User: An isoleucine on a loop of Rickettsiales ketosteroid isomerase offers a greasy patch amid charged side chains. How does this minibinder meet it?

Target: MINYQNIKDLFSNLENNNSAEFFKNVADNVEWKVMGQHPLGGLYNSKESFLESTFHRLNKILKDGVILKVNDIFIDERKNVAIVEMDSISIAKDGKPFDNIYCWIVHFNDQVITKVHAYVDSALVKQLIEENE

Starting binder: MGEVIRLVRELIRALRREAPDARRNAKVLNFLLDKMEEAAAAGKRKQFKFKARVALARARYAVRSEGIESDEVEDLMERIQEEAEEISEADDNN

The predicted pose of the binder on its target:
């Protein structure tokens, strides 16, 4: 069963440049849907495809990679679902901040993430990609 | 790690005096300072240096975007970079 402290500890990895540790808890066949009309948007049906299309792509244009600061966590224990609100605090290699905002709805089977709906500011993602790729 | 924390705290205060309305930058920098203090207390030198590097990048952005021309701010950023680079990662367990 997921709880607040376990989710906070798991997501701290995304704050601390330790995304490899975070993704150890993500199923290889995760369903990860990035909402919105922008270059990173879409449905990804594996951890590998999600990482290649999103985190790895962004790491090439963000000075210190994707850095996500958790602002709030809401948990539905019966459905084994966490809702995590976050800000990006990354700086792009062009020196401009990528101050994006996120809401991830995260579904677990036991302690493993199996499905994510990721809501983001599409305009900021589009702008970042257009200006830095 | 203590000296870097002191310098970052002073940098935040100086940036606040130069650009008091740049609240997002101040919020991000204060968050990073808090996390640097946590890392230092936990002996997590890699995390500490990472947060210091991110804080410097944000501070440099703040200087550019607000048009800050302050020798104090530039000196603090240079000293933070030098002091943080000297922190050893050799025995960091995190």
């Amino acid at each position: 069963m997921i709880n607040y402290q376990n989710i906070k500890d798991l997501f701290s990895n995304l704050e601390n440049n330790n995304s490899a540790e975070f993704f150890k808890n993500v199923a290889d066949n995760v369903e990860w849907k990035v909402m919105g009309q922008h270059p990173l948007g879409g449905l990804y049906n594996s951890k590998e495809s999600f990482l290649e299309s999103t985190f790895h792509r962004l790491n090439k244009i963000l000075k210190d990679g994707v850095i996500l600061k958790v602002n709030d966590i809401f948990i539905d224990e019966r459905k084994n679902v966490a809702i995590v609100e976050m800000d990006s605090i990354s700086i792009a290699k062009d020196g401009k901040p990528f101050d994006n905002i996120y809401c991830w709805i995260v579904h677990f089977n036991d302690q493993v993430i199996t499905k994510v709906h990721a809501y983001v500011d599409s305009a900021l993602v589009k702008q970042l990609i257009e200006e830095n790729e | 790690m203590g000296e870097v924390i002191r310098l970052v705290r002073e940098l935040i205060r100086a940036l606040r005096r130069e650009a008091p309305d740049a609240r997002r930058n101040a919020k991000v920098l204060n968050f990073l300072l808090d996390k640097m203090e946590e890392a230092a207390a936990a002996g997590k030198r890699k995390q500490f240096k990472f947060k210091a590097r991110v804080a410097l990048a944000r501070a440099r952005y703040a200087v550019r975007s607000e048009g800050i021309e302050s020798d104090e701010v530039e000196d603090l950023m240079e000293r933070i970079q030098e002091e943080a680079e000297e922190i050893s990662e050799a025995d960091d367990n995190n």

Expert: All structures and outcomes here are computed predictions, not measurements. Binder helix 2 covers that isoleucine, target I89, with V28, F31 and L32, while helix 3 lies along neighboring target loops. Each step mutates the baseline, the best binder so far.

User: Is K27E with A57S predicted to bind more strongly or weakly?

Expert: More strongly, so it becomes the baseline. Binder K27 faced a like charge in target K69; glutamate forms a salt bridge there, despite nearby target D87. S57 only grazes target I91, which alanine rested against. The charge reversal plausibly helps, though it isn't isolated.

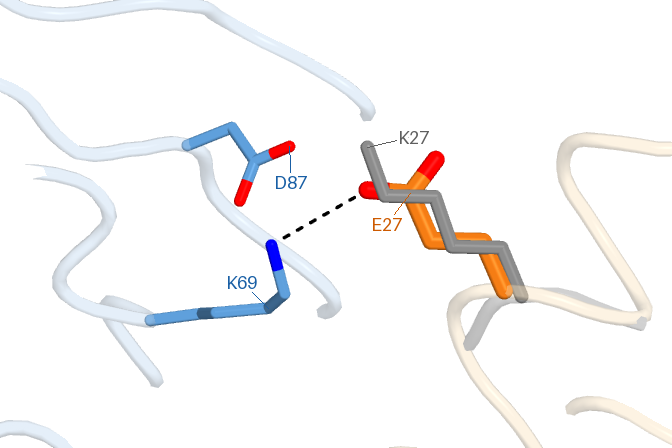
K27E beside target K69 and D87, with the old side chain gray, the new orange and target residues blue. Dashes in these pictures mark polar contacts in a single prediction; a bond that most other predictions lack is treated as absent in the text.

User: Would dropping F31R with S57V mean missing a better binder?

Expert: No, predicted binding falls sharply, with no reliable placement. Binder F31 lay across target E15, K69 and I89, where arginine may bring unwelcome charge.

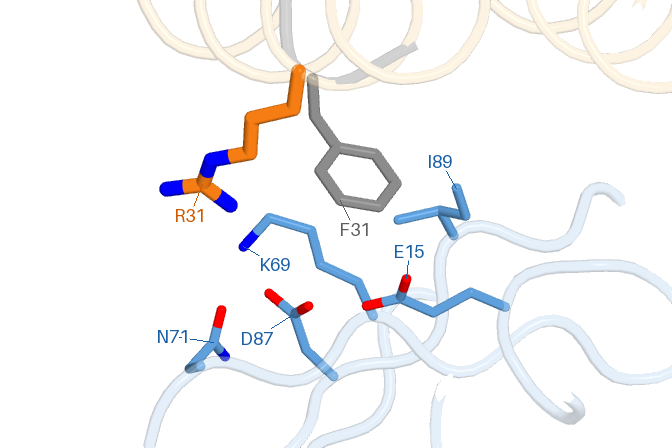
F31R overlaid on the earlier pose, near target E15, K69 and I89.

User: Claim: F31Y with L32K matches the baseline. True or false?

Expert: False; it is predicted far weaker and finds no dependable pose. Both mutations add polarity over target I89, which probably prefers hydrocarbon.

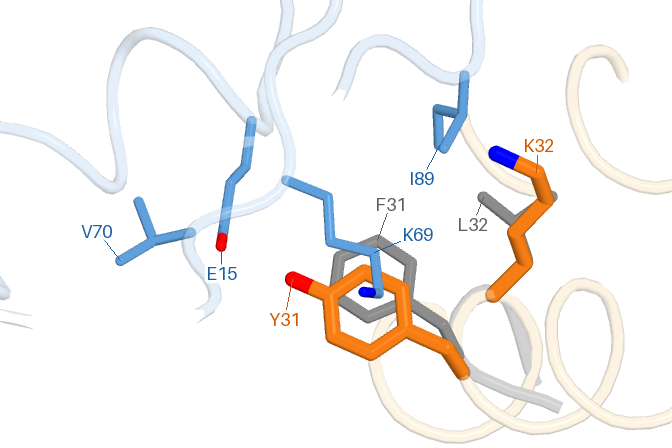
F31Y and L32K overlaid on the earlier pose, near target K69 and I89.

User: Is F31L with K51R stronger or weaker?

Expert: Much weaker, in prediction. Leucine loses target E15, and R51 keeps the hydrogen bond to target N16 but not to E15's backbone. The binder shifts, breaking E27's salt bridge.

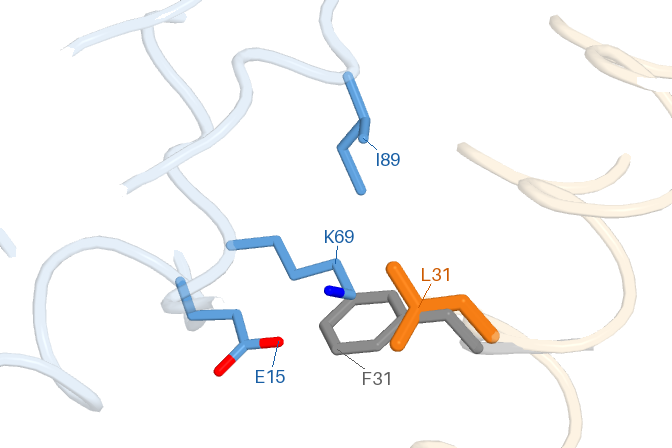
F31L near target E15, K69 and I89.

User: Would I lose anything by skipping F31M, Q47F and R53G together?

Expert: No, modelled binding drops steeply. Methionine also misses target E15, F47 still touches target N16, and glycine gives up the salt bridge to target D64 while possibly loosening helix 3.

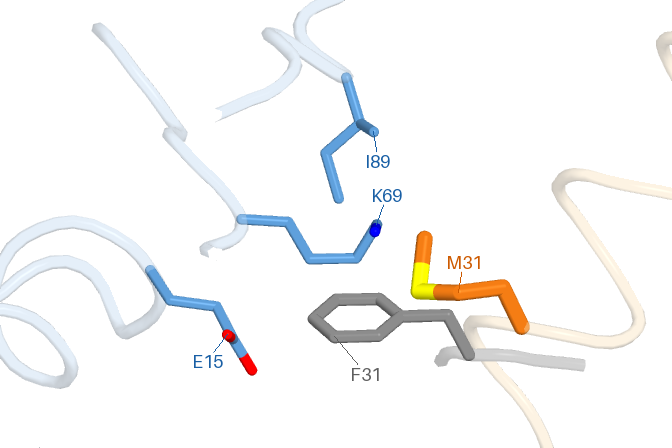
F31M near target E15, K69 and I89.

User: Claim: R23Y, F50V and S57A together leave binding unchanged.

Expert: False; predicted binding improves, and all three carry forward. Restored A57 rests against target I91, and binder K35 gains a hydrogen bond to target N16. Yet position 23 makes no lasting contact, and V50 keeps only target D64, losing N16, N17 and I67. The contacts don't clearly explain the gain.

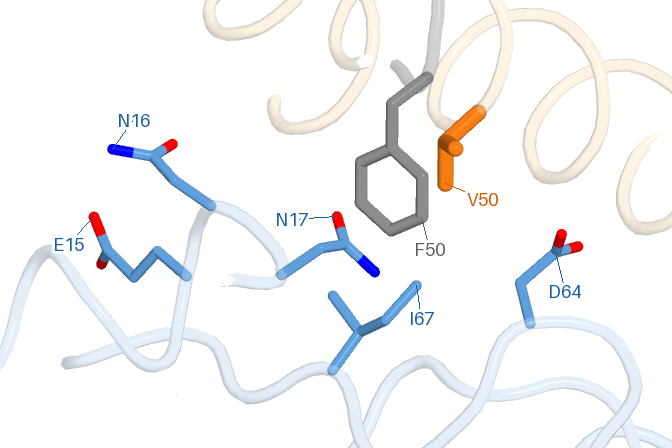
F50V near target N16, N17, D64 and I67.

User: Do R24M and R53V strengthen or weaken binding?

Expert: They greatly weaken predicted binding, leaving the pose uncertain. Binder R24 paired with target D87 and D99, and R53 with target D64. Neutral side chains cannot make those salt bridges.

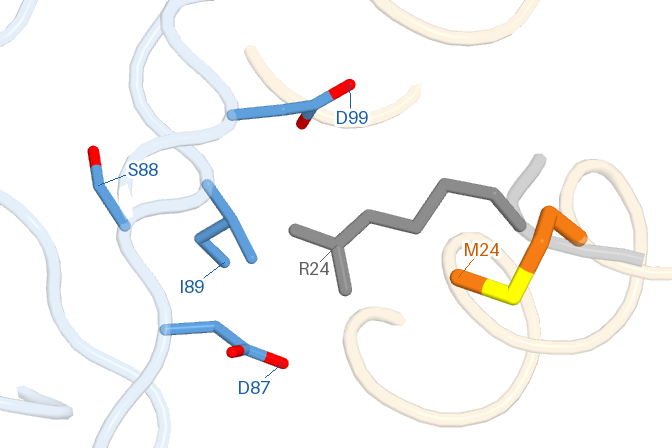
R24M overlaid on the earlier pose, near target D87, S88 and D99.

User: I'm tempted to drop F31L with R53N. Would I miss an improvement?

Expert: No, it is predicted far worse. Leucine now reaches only target K69, and asparagine merely brushes target K63 and D64, without a salt bridge.

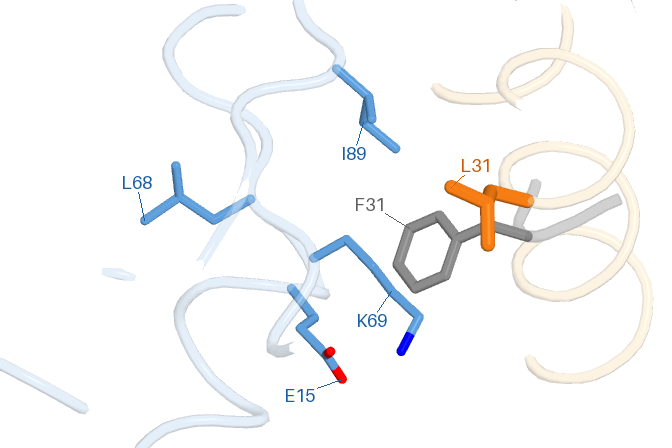
F31L near target E15, K69 and I89.

User: Claim: V50F with K51H binds about like the baseline.

Expert: False; it is predicted to bind better and becomes the baseline. The returning ring spans target N16, N17, D64 and I67, and binder V54 regains I67. H51 keeps the hydrogen bond to target E15's backbone and leans on N16. Fuller coverage of these loops may explain it.

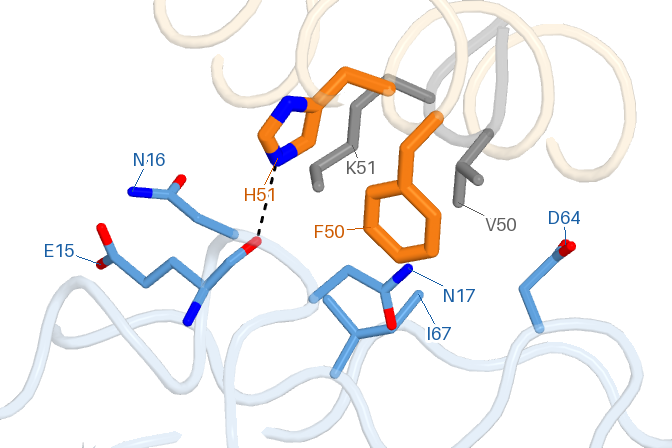
V50F and K51H near target E15, N16, N17, D64 and I67.

User: Is R24V with L32F stronger or weaker?

Expert: Far weaker, by prediction. F32 still meets target I89, but valine loses both aspartate salt bridges and the hydrogen bond to target S88's backbone, the likelier cost.

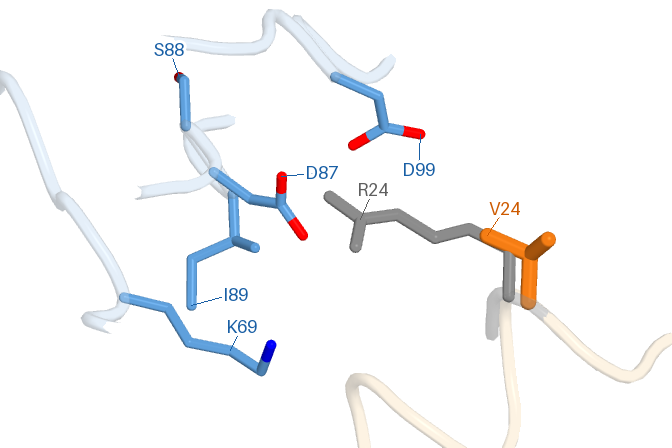
R24V near target D87, S88 and D99.

User: Would omitting F31V with R53S forfeit a better binder?

Expert: No, expected binding plunges. Serine loses target D64, and the binder moves, placing V31 against target F74, away from the patch phenylalanine covered.

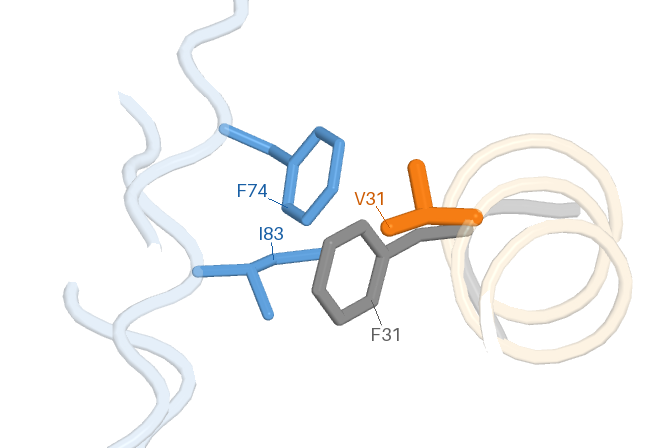
F31V near target F74 and I83, with the old binder overlaid on the new pose.

User: Claim: L32I with R64S is on par with the baseline.

Expert: True, as predicted, so the baseline stays. Isoleucine preserves the hydrophobic contact with target I89. Serine loses the hydrogen bond to target G95's backbone, which seems dispensable.

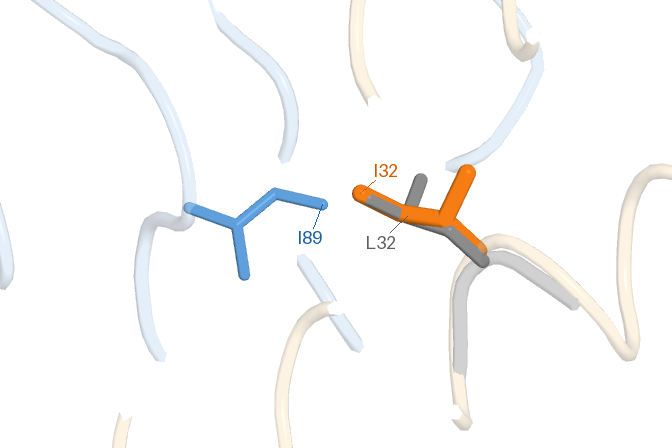
L32I beside target I89.

User: Is F31D with R64L stronger or weaker?

Expert: Much weaker, in the model. Aspartate bridges to target K69 but abandons E15 and I89, while binder E27 loses its own bridge. L64 lets go of target G95, a loss tolerated before, so suspicion falls on F31D.

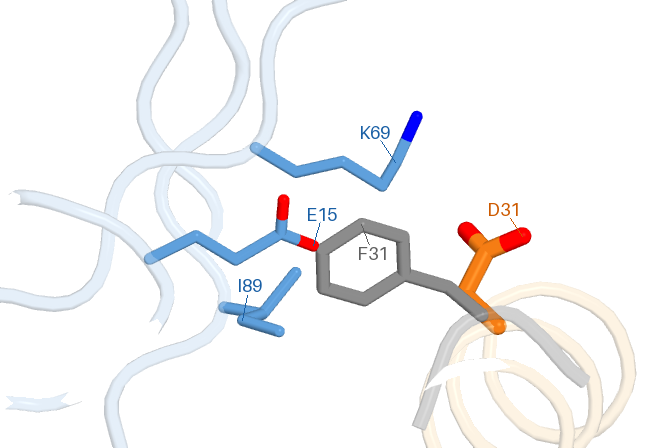
F31D near target E15, K69 and I89.

User: Would passing over L32W with V54R cost me an improvement?

Expert: No, predicted binding collapses, with no trustworthy pose. Binder L32 touched target I89, and V54 touched target D64 and I67. The larger replacements may crowd those spots.

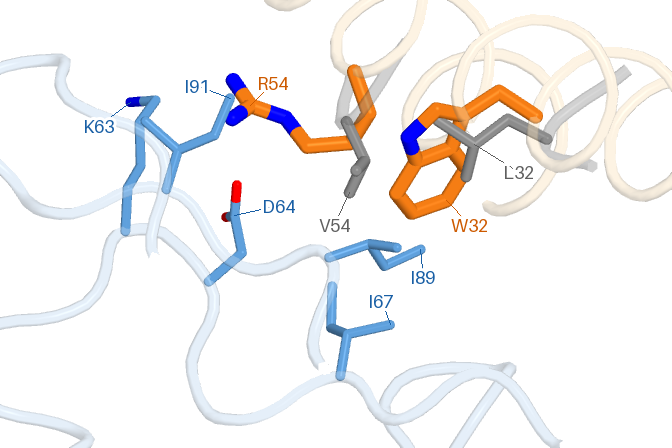
V54R and L32W near target D64, I67 and I89.

User: Claim: F31E with Q47Y binds equally well.

Expert: False; it is predicted far weaker. Y47 adds a hydrogen bond to target N18, but E31 leaves target E15 and I89 and sits near D87, which probably repels it.

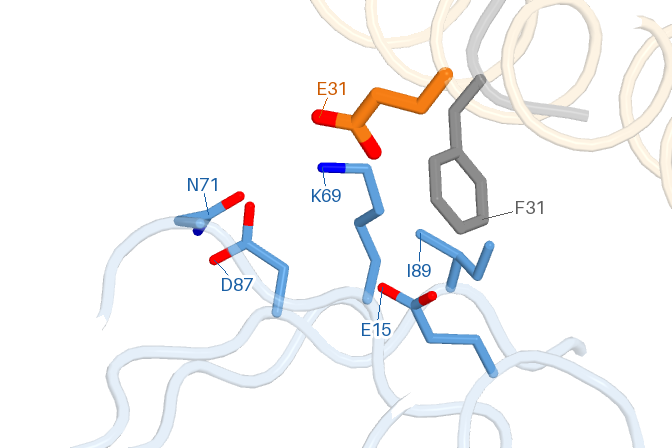
F31E near target E15, K69, D87 and I89.

User: Are V28L, K35E and H51Y together stronger or weaker?

Expert: Predicted binding is much weaker. L28 and Y51 preserve their predecessors' contacts, but E35 turns a salt bridge with target E15 into a like-charge pairing, the likeliest cause.

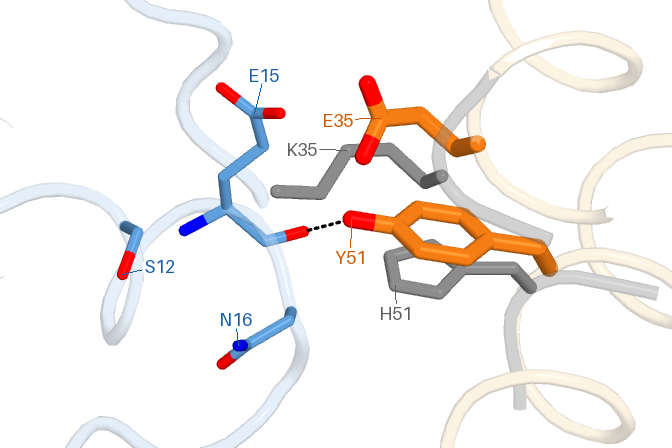
H51Y and K35E near target S12, E15 and N16.

User: Would discarding K35I with R58K lose a better binder?

Expert: No, computed binding drops heavily, and placement is unreliable. Isoleucine cannot pair with target E15. Binder R58 bonded to target D99 and I89's backbone, which lysine may struggle to reach together.

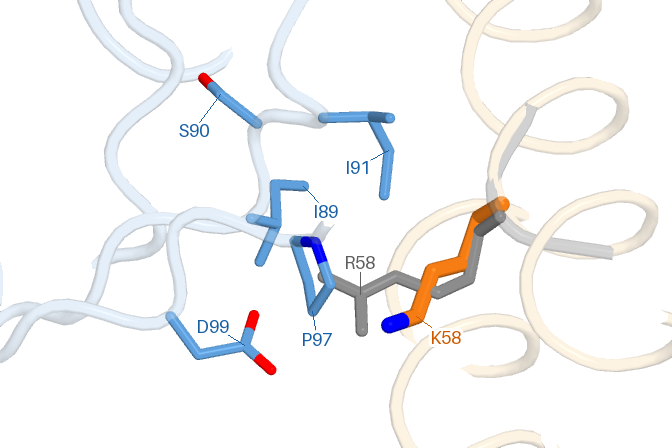
R58K overlaid on the earlier pose, near target I89 and D99.

User: Claim: R24Q, R58V and R64A together make little difference.

Expert: False; predicted binding is far poorer, with no settled pose. Three arginines go, including both partners of target D99.

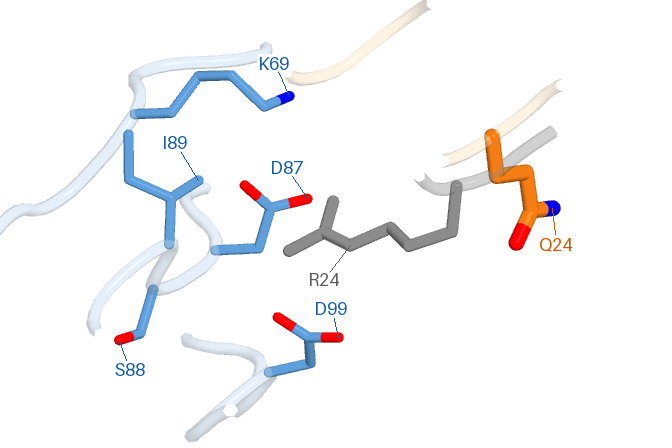
R24Q overlaid on the earlier pose, near target D87, S88 and D99.

User: Is R24H with K35Q stronger or weaker?

Expert: Far weaker in prediction, again without a credible pose. Short, mostly neutral histidine is unlikely to span target D87 and D99, and glutamine has no charge for target E15.

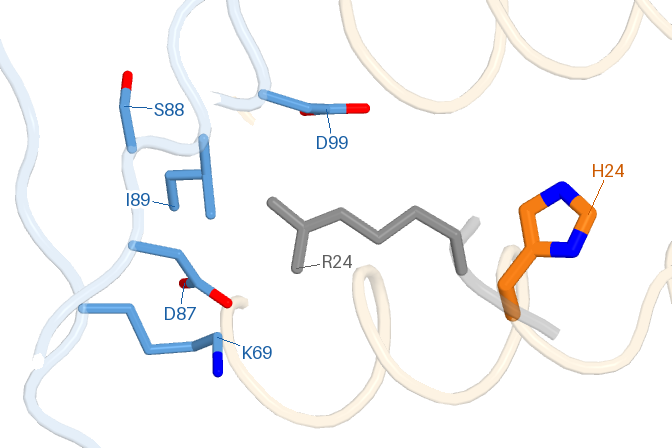
R24H overlaid on the earlier pose, near target D87, S88 and D99.

User: Which design comes out best, and what does this target want?

Expert: The baseline from step nine, carrying R23Y, K27E and K51H, has a confidently modelled interface and is predicted to bind far better than the start.

Final binder: MGEVIRLVRELIRALRREAPDAYRNAEVLNFLLDKMEEAAAAGKRKQFKFHARVALARARYAVRSEGIESDEVEDLMERIQEEAEEISEADDNN

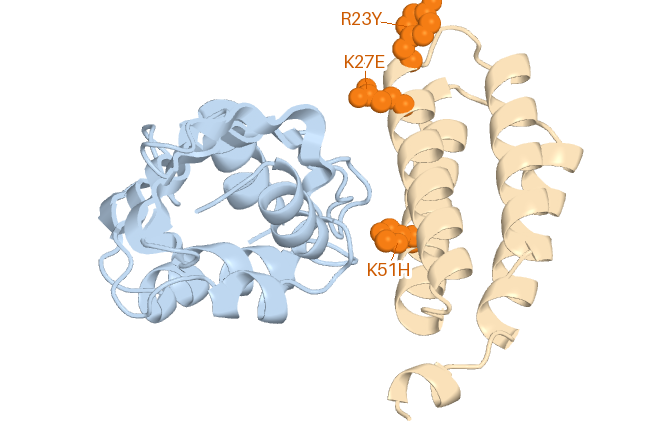
The final complex, target pale blue and binder pale orange, with side chains differing from the start as orange spheres.

The predictions favor a hydrophobic center: binder F31 over target I89, flanked by V28 and leucine or isoleucine at 32. Around it they favor complementary charges: binder R24 for target D87 and D99, R58 for D99, E27 for K69, K35 for E15 and R53 for D64. Binder F50, H51 and V54 cover the adjoining loops, while R64 seems optional.

They disfavor replacing binder F31 or R24, removing the positive charge at 35 or 53, and adding bulk at 32 and 54. Since mutations always come in combination, each single-position preference remains an inference.